# Nanobody variants against the flagellar brake protein YcgR

The target is the flagellar brake protein YcgR from Thauera aminoaromatica.

Target sequence: MAELSTPSPASPAPLDGGRGDELEKFTLRGARQILQLLQDLITHRGLITAHTGGGHSFMTAVLKVDEERGRVVLDPSPDPQANRRALAAPRLTCVTQLDGIRIQFPLVGLGEGQDKGRPALFAPLPAEMLRLQRREFYRLQVPLAHELSCLLKAEDLARKPVEVSARVIDIGAGGVAVVVPTGAAEFVIGGTLPACRLALPDGEPIELDLEVRNLNRQTQRNGTEQLRVGLRFAALPRAADTRIQRYIFKTERALNAKARGGL

Starting nanobody, numbered sequentially along the chain: QWQLVESGGGLVQAGGSLRLSCTASGRTFSSYNMGWYRQTAGNEREWVAFIWSGGSTTYADSVKGRFTISRDNAKNTVYLQMNSLKPEDTAVYYCAASTDYYLEYSLQEESDSWGQGTPVTVSS

This is the structural model for those sequences.
Amino acid sequence: MAELSTPSPASPAPLDGGRGDELEKFTLRGARQILQLLQDLITHRGLITAHTGGGHSFMTAVLKVDEERGRVVLDPSPDPQANRRALAAPRLTCVTQLDGIRIQFPLVGLGEGQDKGRPALFAPLPAEMLRLQRREFYRLQVPLAHELSCLLKAEDLARKPVEVSARVIDIGAGGVAVVVPTGAAEFVIGGTLPACRLALPDGEPIELDLEVRNLNRQTQRNGTEQLRVGLRFAALPRAADTRIQRYIFKTERALNAKARGGL
Amino acid sequence: QWQLVESGGGLVQAGGSLRLSCTASGRTFSSYNMGWYRQTAGNEREWVAFIWSGGSTTYADSVKGRFTISRDNAKNTVYLQMNSLKPEDTAVYYCAASTDYYLEYSLQEESDSWGQGTPVTVSS
């Protein structure tokens, strides 16, 4: 029988980004505002992570809004198991970004059907959407060409030290998300990975301590599954923070300039 | 590890009322989104009502105006007040909780879990 390790007793208090009173000022409740935001996601072809719970998610998109029936239409996964999890889940928690602003919303009452003869997922329009217009919620999607990696100092199944080179897929002020090869290491939610090395393009790797915050088996748009590990920066030195912020700023500027000028 | 316990079901005549409760164990209840679902024999589970961690609510069309979902974060409890009950409301009612992965680098909460259910029978 597998045994999960408990988090460190000294773990900091959970982040409170999901607490209702803290999020009230970011909450859209107007029907017209919600419809417009969903339409903006369609227009920008925003890629959405739909969390089904139990550490599972899949990538999707809003295909259209059926205003007459009060429903949103989502792209199903090519992986039938991901679709079954979505349909069995009490709700989807949808997460995306639009113009650098984090967007989140629940979908409940998910069902399957057809849209113009093609398989689709349907749900009632959400009653609220979060439009989290604050810098600390921003996560830069790392361009593949940058090949950012993080060397993780972790343990294998036998609790032996192992080093894992993990690809960084996003980075923000408070941490990174990485993709880890299946079976390369065991991660404990709440556990600390000391002396990891984050490789940025502009110098020597940054040595930093990371805390495992989440483990998410994410089904991609092509149906393949990746293990995504959410890692928080613990005790980040000021020089390291400066280099990370510089990387984010430069990359964000480059991406925005390309989007605005590449018409 | 994450436990949900529903209560308050029973037998009631059409037109009557019941209040369902669902109590959750957990120190982060206020950050959970909560929902009520129901299931009749031989059918798929049907969504009834949903309450966002921020307090907004949505309802299935079949229950709008008759059912009210609410939460008391101090008691780790979500309620479903069911008024003007109809025989077609007869079902086993389940609550469900899920954490949101959207919180920054937030600690993953265990629990897309279902409670054990509380049966509701509405006689005609």

All structures and outcomes here are model-based predictions, and none has been tested experimentally.

## CDR2 and CDR3

What does W52→H/A96→M do to the starting nanobody?

It probably ranks worse, so the start remains the parent, the best design so far. The swaps shrink an aromatic side chain in CDR2 and lengthen a small one in CDR3. Neither design can be placed reliably on YcgR, so contacts cannot explain the difference.

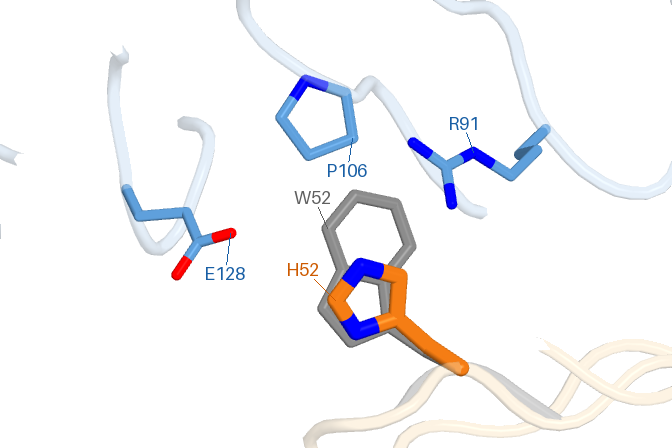
W52→H near target R91, P106 and E128, with the old binder laid onto the new pose; the old side chain is gray, the new one orange and the target's residues blue. Only one of the repeated predictions is pictured each time, with dashes for its possible hydrogen bonds; some don't hold up in repeat predictions, and the text doesn't count them.

How does the CDR3 mutant L103→Q/E104→Y compare?

Its predicted effect is probably negative, and the parent stays. A hydrophobic side chain turns polar and an acidic one aromatic, but the binding mode remains too uncertain to interpret either change.

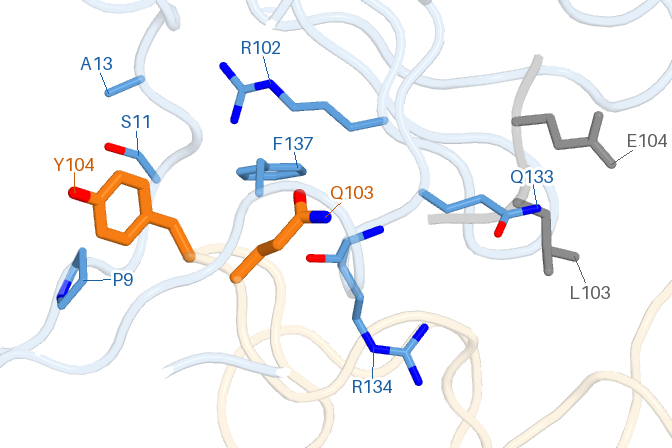
L103→Q/E104→Y near target R102, Q133, R134 and F137, with the old binder laid onto the new pose.

What follows from W52→I/L103→V?

This mutant probably ranks worse too and is set aside. Both swaps introduce smaller, branched hydrophobic side chains, and again there is no dependable pose to supply a reason.

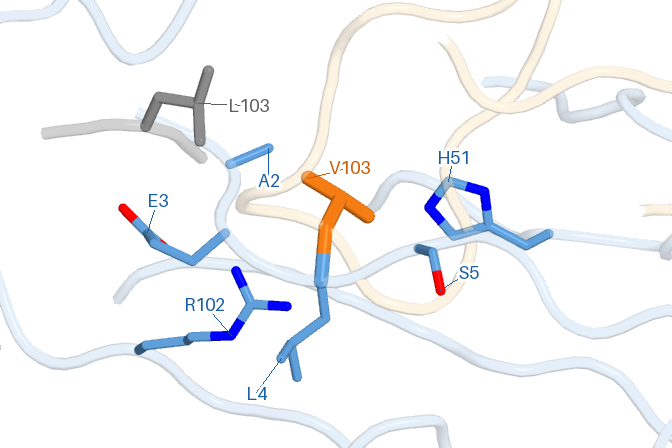
L103→V near target residues including H51 and R102, with the old binder laid onto the new pose.

How does F50→Y/W52→Y in CDR2 fare?

It ranks far better and becomes the parent. The nanobody now takes up a well-defined position: its Y50 rests against target V108, while its Y52 lies against target P106, A127 and E128 and hydrogen-bonds to the A127 backbone. Tyrosine plausibly suits this patch by offering a ring to the nonpolar surface and a hydroxyl to exposed backbone. The swaps arrive together, so neither can take sole credit.

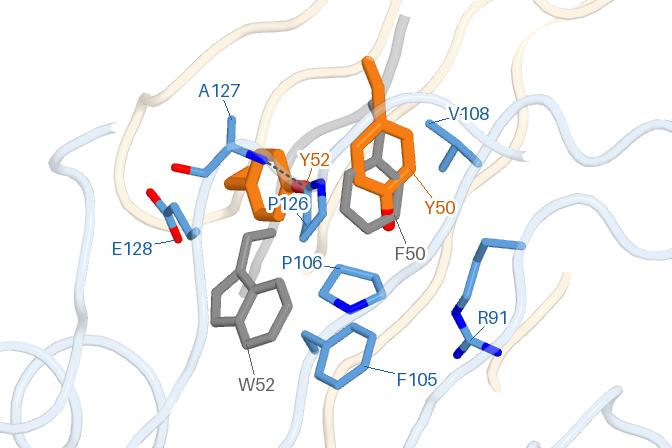
F50→Y/W52→Y with target residues including R91, P106, V108, A127 and E128.

## Along the CDR3 loop

What is the effect of Q108→E?

The swap is predicted to weaken binding and is dropped. Binder Q108 only grazes target R213 and N214, whereas E108 forms a salt bridge with target R91 and a hydrogen bond to T93. The pose shifts, bringing CDR1 against target D16 but pulling binder L107 off target I189 and R213, and binder Y102 off target Q104. The new charge pairing may not repay that lost packing.

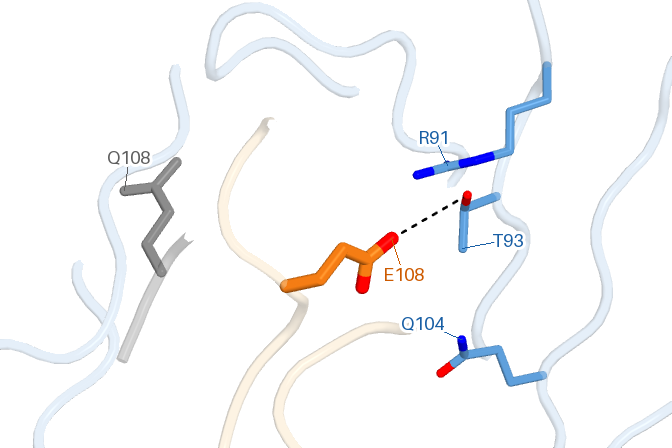
Q108→E near target R91, T93 and Q104, with the old binder laid onto the new pose.

Where does L103→S rank?

It ranks better and is carried forward. Binder L103 sits against target H51 and hydrogen-bonds through its backbone to target N214, while serine merely brushes target P14, L15 and N214. Nearby, binder Y101 settles against target Q104, L130 and L132, although binder Y102 loses its packing on Q104, and binder S98 and T99 lose hydrogen bonds to target R91. Since serine itself touches so little, the benefit may lie in how the surrounding loop rearranges.

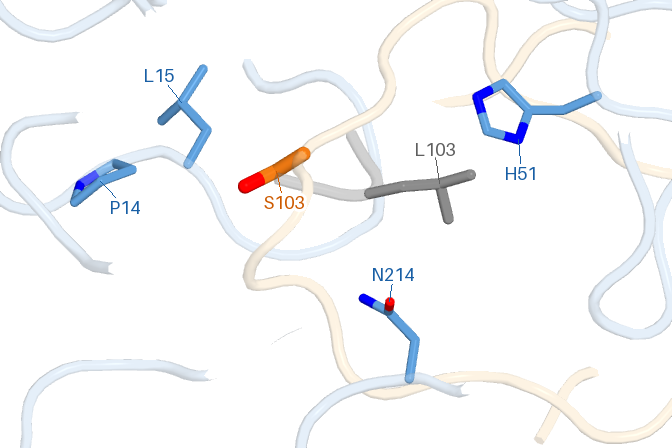
L103→S with target P14, L15, H51 and N214.

## Around target R91, P106 and E128

What happens with Y52→F/D100→M?

The predicted effect is negative, leaving the parent in place. Binder F52 keeps the tyrosine's packing but has no hydroxyl to bond with the target A127 backbone. In CDR3, M100 removes the like-charge encounter between D100 and target E128, and extends packing from target P106 to E128, M129 and L130. However, binder Y101 leaves target Q104 and L130, and framework W47 leaves target P124. These losses or the missing hydrogen bond could outweigh the gains.

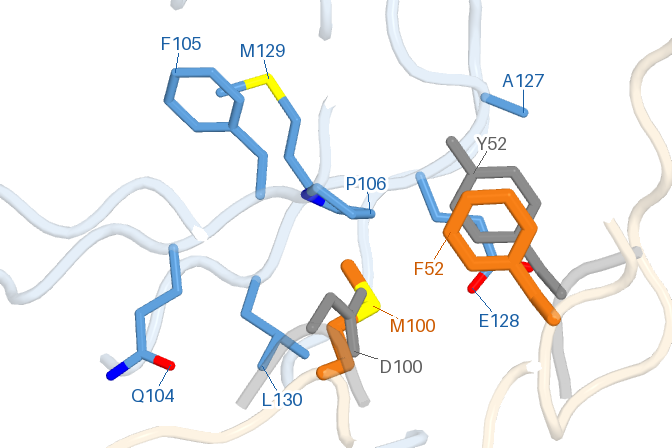
Y52→F/D100→M with target residues including P106, A127, E128, M129 and L130.

How does the CDR1 mutant S31→Y/N33→S compare?

It ranks about the same, and the parent is retained. Binder S31 skims target R19 and G20, while the larger Y31 packs against G18 and R19. Binder position 33 goes from a faint touch on target P106 to no lasting contact. Elsewhere, hydrogen bonds form to target R29 and R91 as packing on P124 and L130 disappears, so gains and losses may cancel.

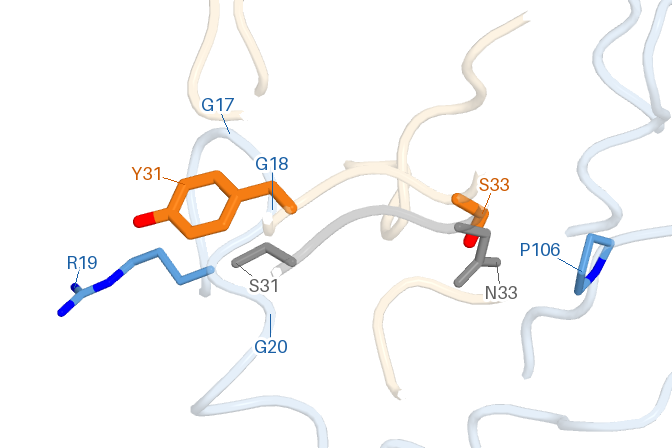
S31→Y/N33→S with target G17, G18, R19, G20 and P106.

What about N33→S/Y52→S?

This pair ranks worse and is not kept. Binder S33 now touches and hydrogen-bonds to target R91, replacing the slight contact of N33 with target P106. Binder S52 hydrogen-bonds to target E128 but gives up the ring's packing and the bond to target A127. Farther away, binder E104 loses its salt bridge with target R139. Because N33→S also appears in the preceding neutral mutant, removal of the tyrosine is the likelier cause.

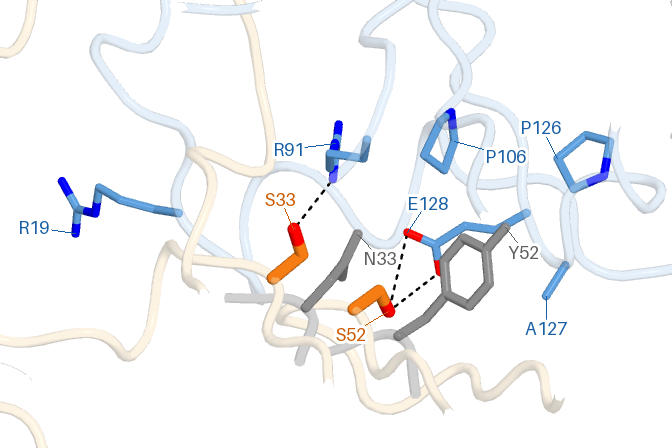
N33→S/Y52→S with target residues including R91, P106, A127 and E128.

What does N33→D/S98→G do?

It is predicted to strengthen binding, and this mutant becomes the parent. Where binder N33 hardly reaches target P106, D33 makes a salt bridge with target R91. In CDR3, G98 retains little of the serine's contact with that arginine, which now hydrogen-bonds to binder Y50 and the T99 backbone and also packs against Y50. Aspartate complements the positive charge and glycine may make room, though their contributions are not separated.

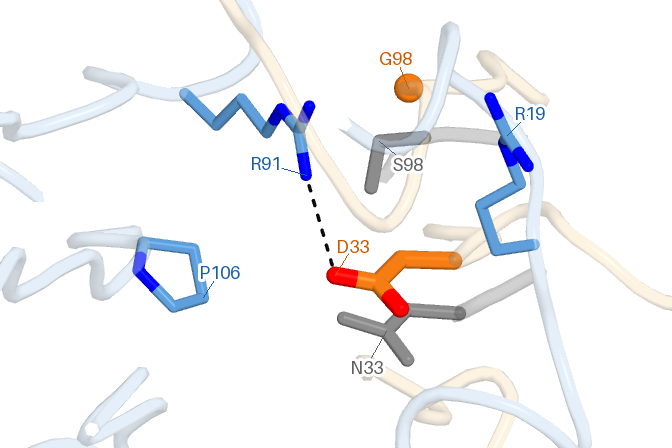
N33→D/S98→G with target R19, R91 and P106.

## CDR2 and neighboring CDR1

How does G54→Y fare?

It ranks far worse and is discarded. The backbone of binder G54 hydrogen-bonds to target R29, but with tyrosine there the nanobody has no reliable placement. The loop may need glycine's small size or the backbone angles it permits.

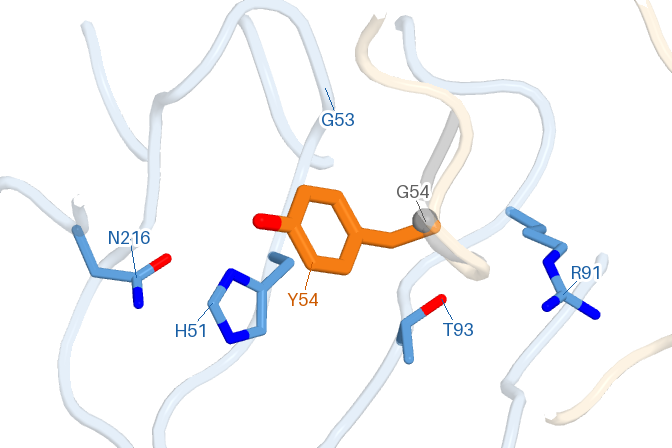
G54→Y near target H51, G53, R91, T93 and N216, with the old binder laid onto the new pose.

What is the effect of S30→Y/Y50→L?

The predicted effect is strongly negative, so the parent stands. Binder S30 has only a glancing contact with target G20, whereas Y50 hydrogen-bonds to target R91 and nestles against R91, P106 and V108. The mutant has no well-defined pose. Losing the ring and hydroxyl at position 50 is a plausible cause, but added bulk at 30 cannot be excluded.

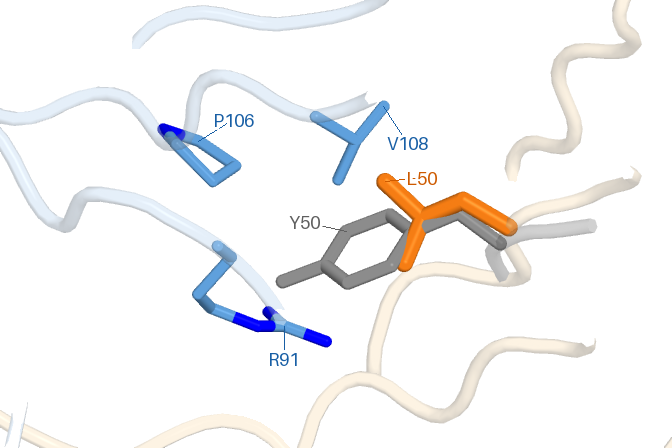
Y50→L with target R91, P106 and V108.

## CDR3 near target R139 and R213

Where does S103→Q/L107→D rank?

It comes out roughly level with the parent and is not adopted. Binder Q103 loses the serine's light contacts with target L15, R102 and N214. Binder L107 packs against target R213, while D107 just brushes target G54. The pose shifts, so that binder D33 and Y50 let go of target R91, while binder S31 meets target P14 and binder S53 meets target G18. This different arrangement may compensate for the lost contacts.

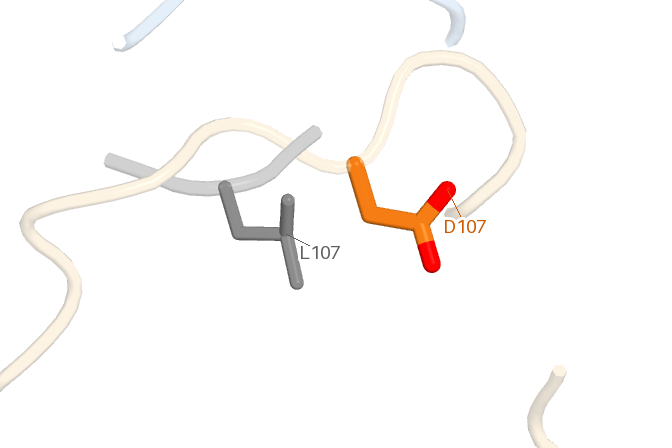
L107→D, with the old binder laid onto the new pose and no target residue close enough to be drawn.

What follows from E104→R?

The mutant is predicted to weaken binding and is not kept. Binder E104 forms salt bridges with target R102 and R139 and a backbone hydrogen bond to target N214, despite lying near the target's acidic D170. In the mutant's different pose, R104 pairs with target E22 and packs against F137, but sits near the positive R19 and R134. The original site appears to prefer a negative charge.

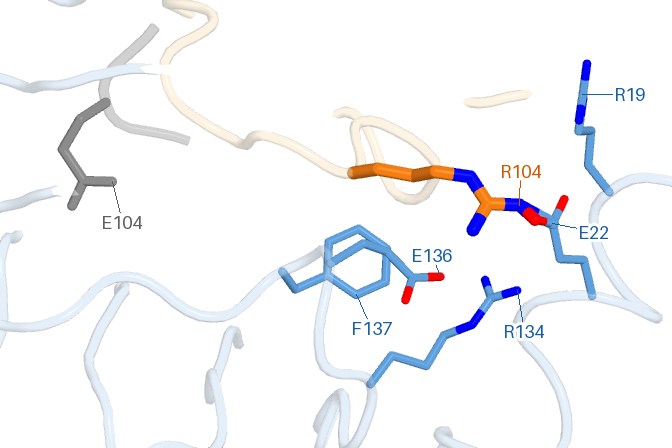
E104→R near target R19, E22, R134, E136 and F137, with the old binder laid onto the new pose.

## The whole interface

The best design carries N33→D/F50→Y/W52→Y/S98→G/L103→S. It ranks far better than the start, and its interface is predicted with confidence.

Final sequence: QWQLVESGGGLVQAGGSLRLSCTASGRTFSSYDMGWYRQTAGNEREWVAYIYSGGSTTYADSVKGRFTISRDNAKNTVYLQMNSLKPEDTAVYYCAAGTDYYSEYSLQEESDSWGQGTPVTVSS

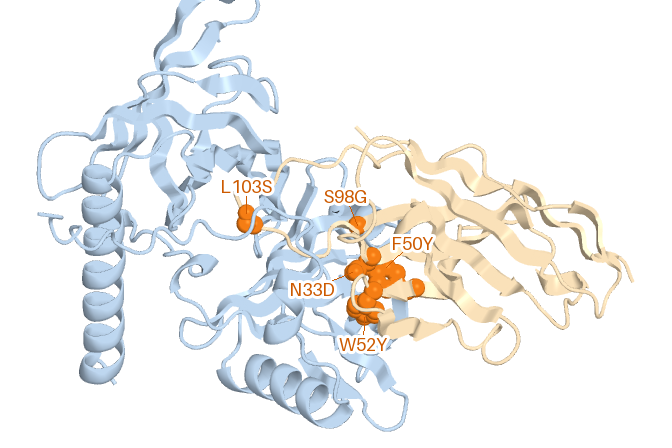
The final complex, with the target pale blue, the binder pale orange and the side chains that differ from the start as orange spheres.

The predictions favor tyrosines at binder positions 50 and 52, where rings cover target P106 and V108 and hydroxyls can reach R91 and the A127 backbone. They also favor acids opposite the target's arginines: binder D33, introduced together with G98, faces R91, and binder E104 faces R102 and R139. In the binder's loops, glycine is preferred to tyrosine at 54, and serine to leucine at 103.

CDR3 carries much of the remaining modelled interface, with Y101 against target L15 and L132, Y102 against target H51, and Y105 against target P14 and R139. Binder L107 and Q108 engage the region around target R213, while framework Y37 and W114 meet target P90. Of these, only Q108 is varied alone, and the neutral amide ranks above the acid.

The predictions argue against bulk at binder position 54, a positive charge at 104 and, on the evidence of paired swaps, replacing either CDR2 tyrosine. A new salt bridge is not sufficient in itself, since mutants that gain one while losing established contacts can still rank worse.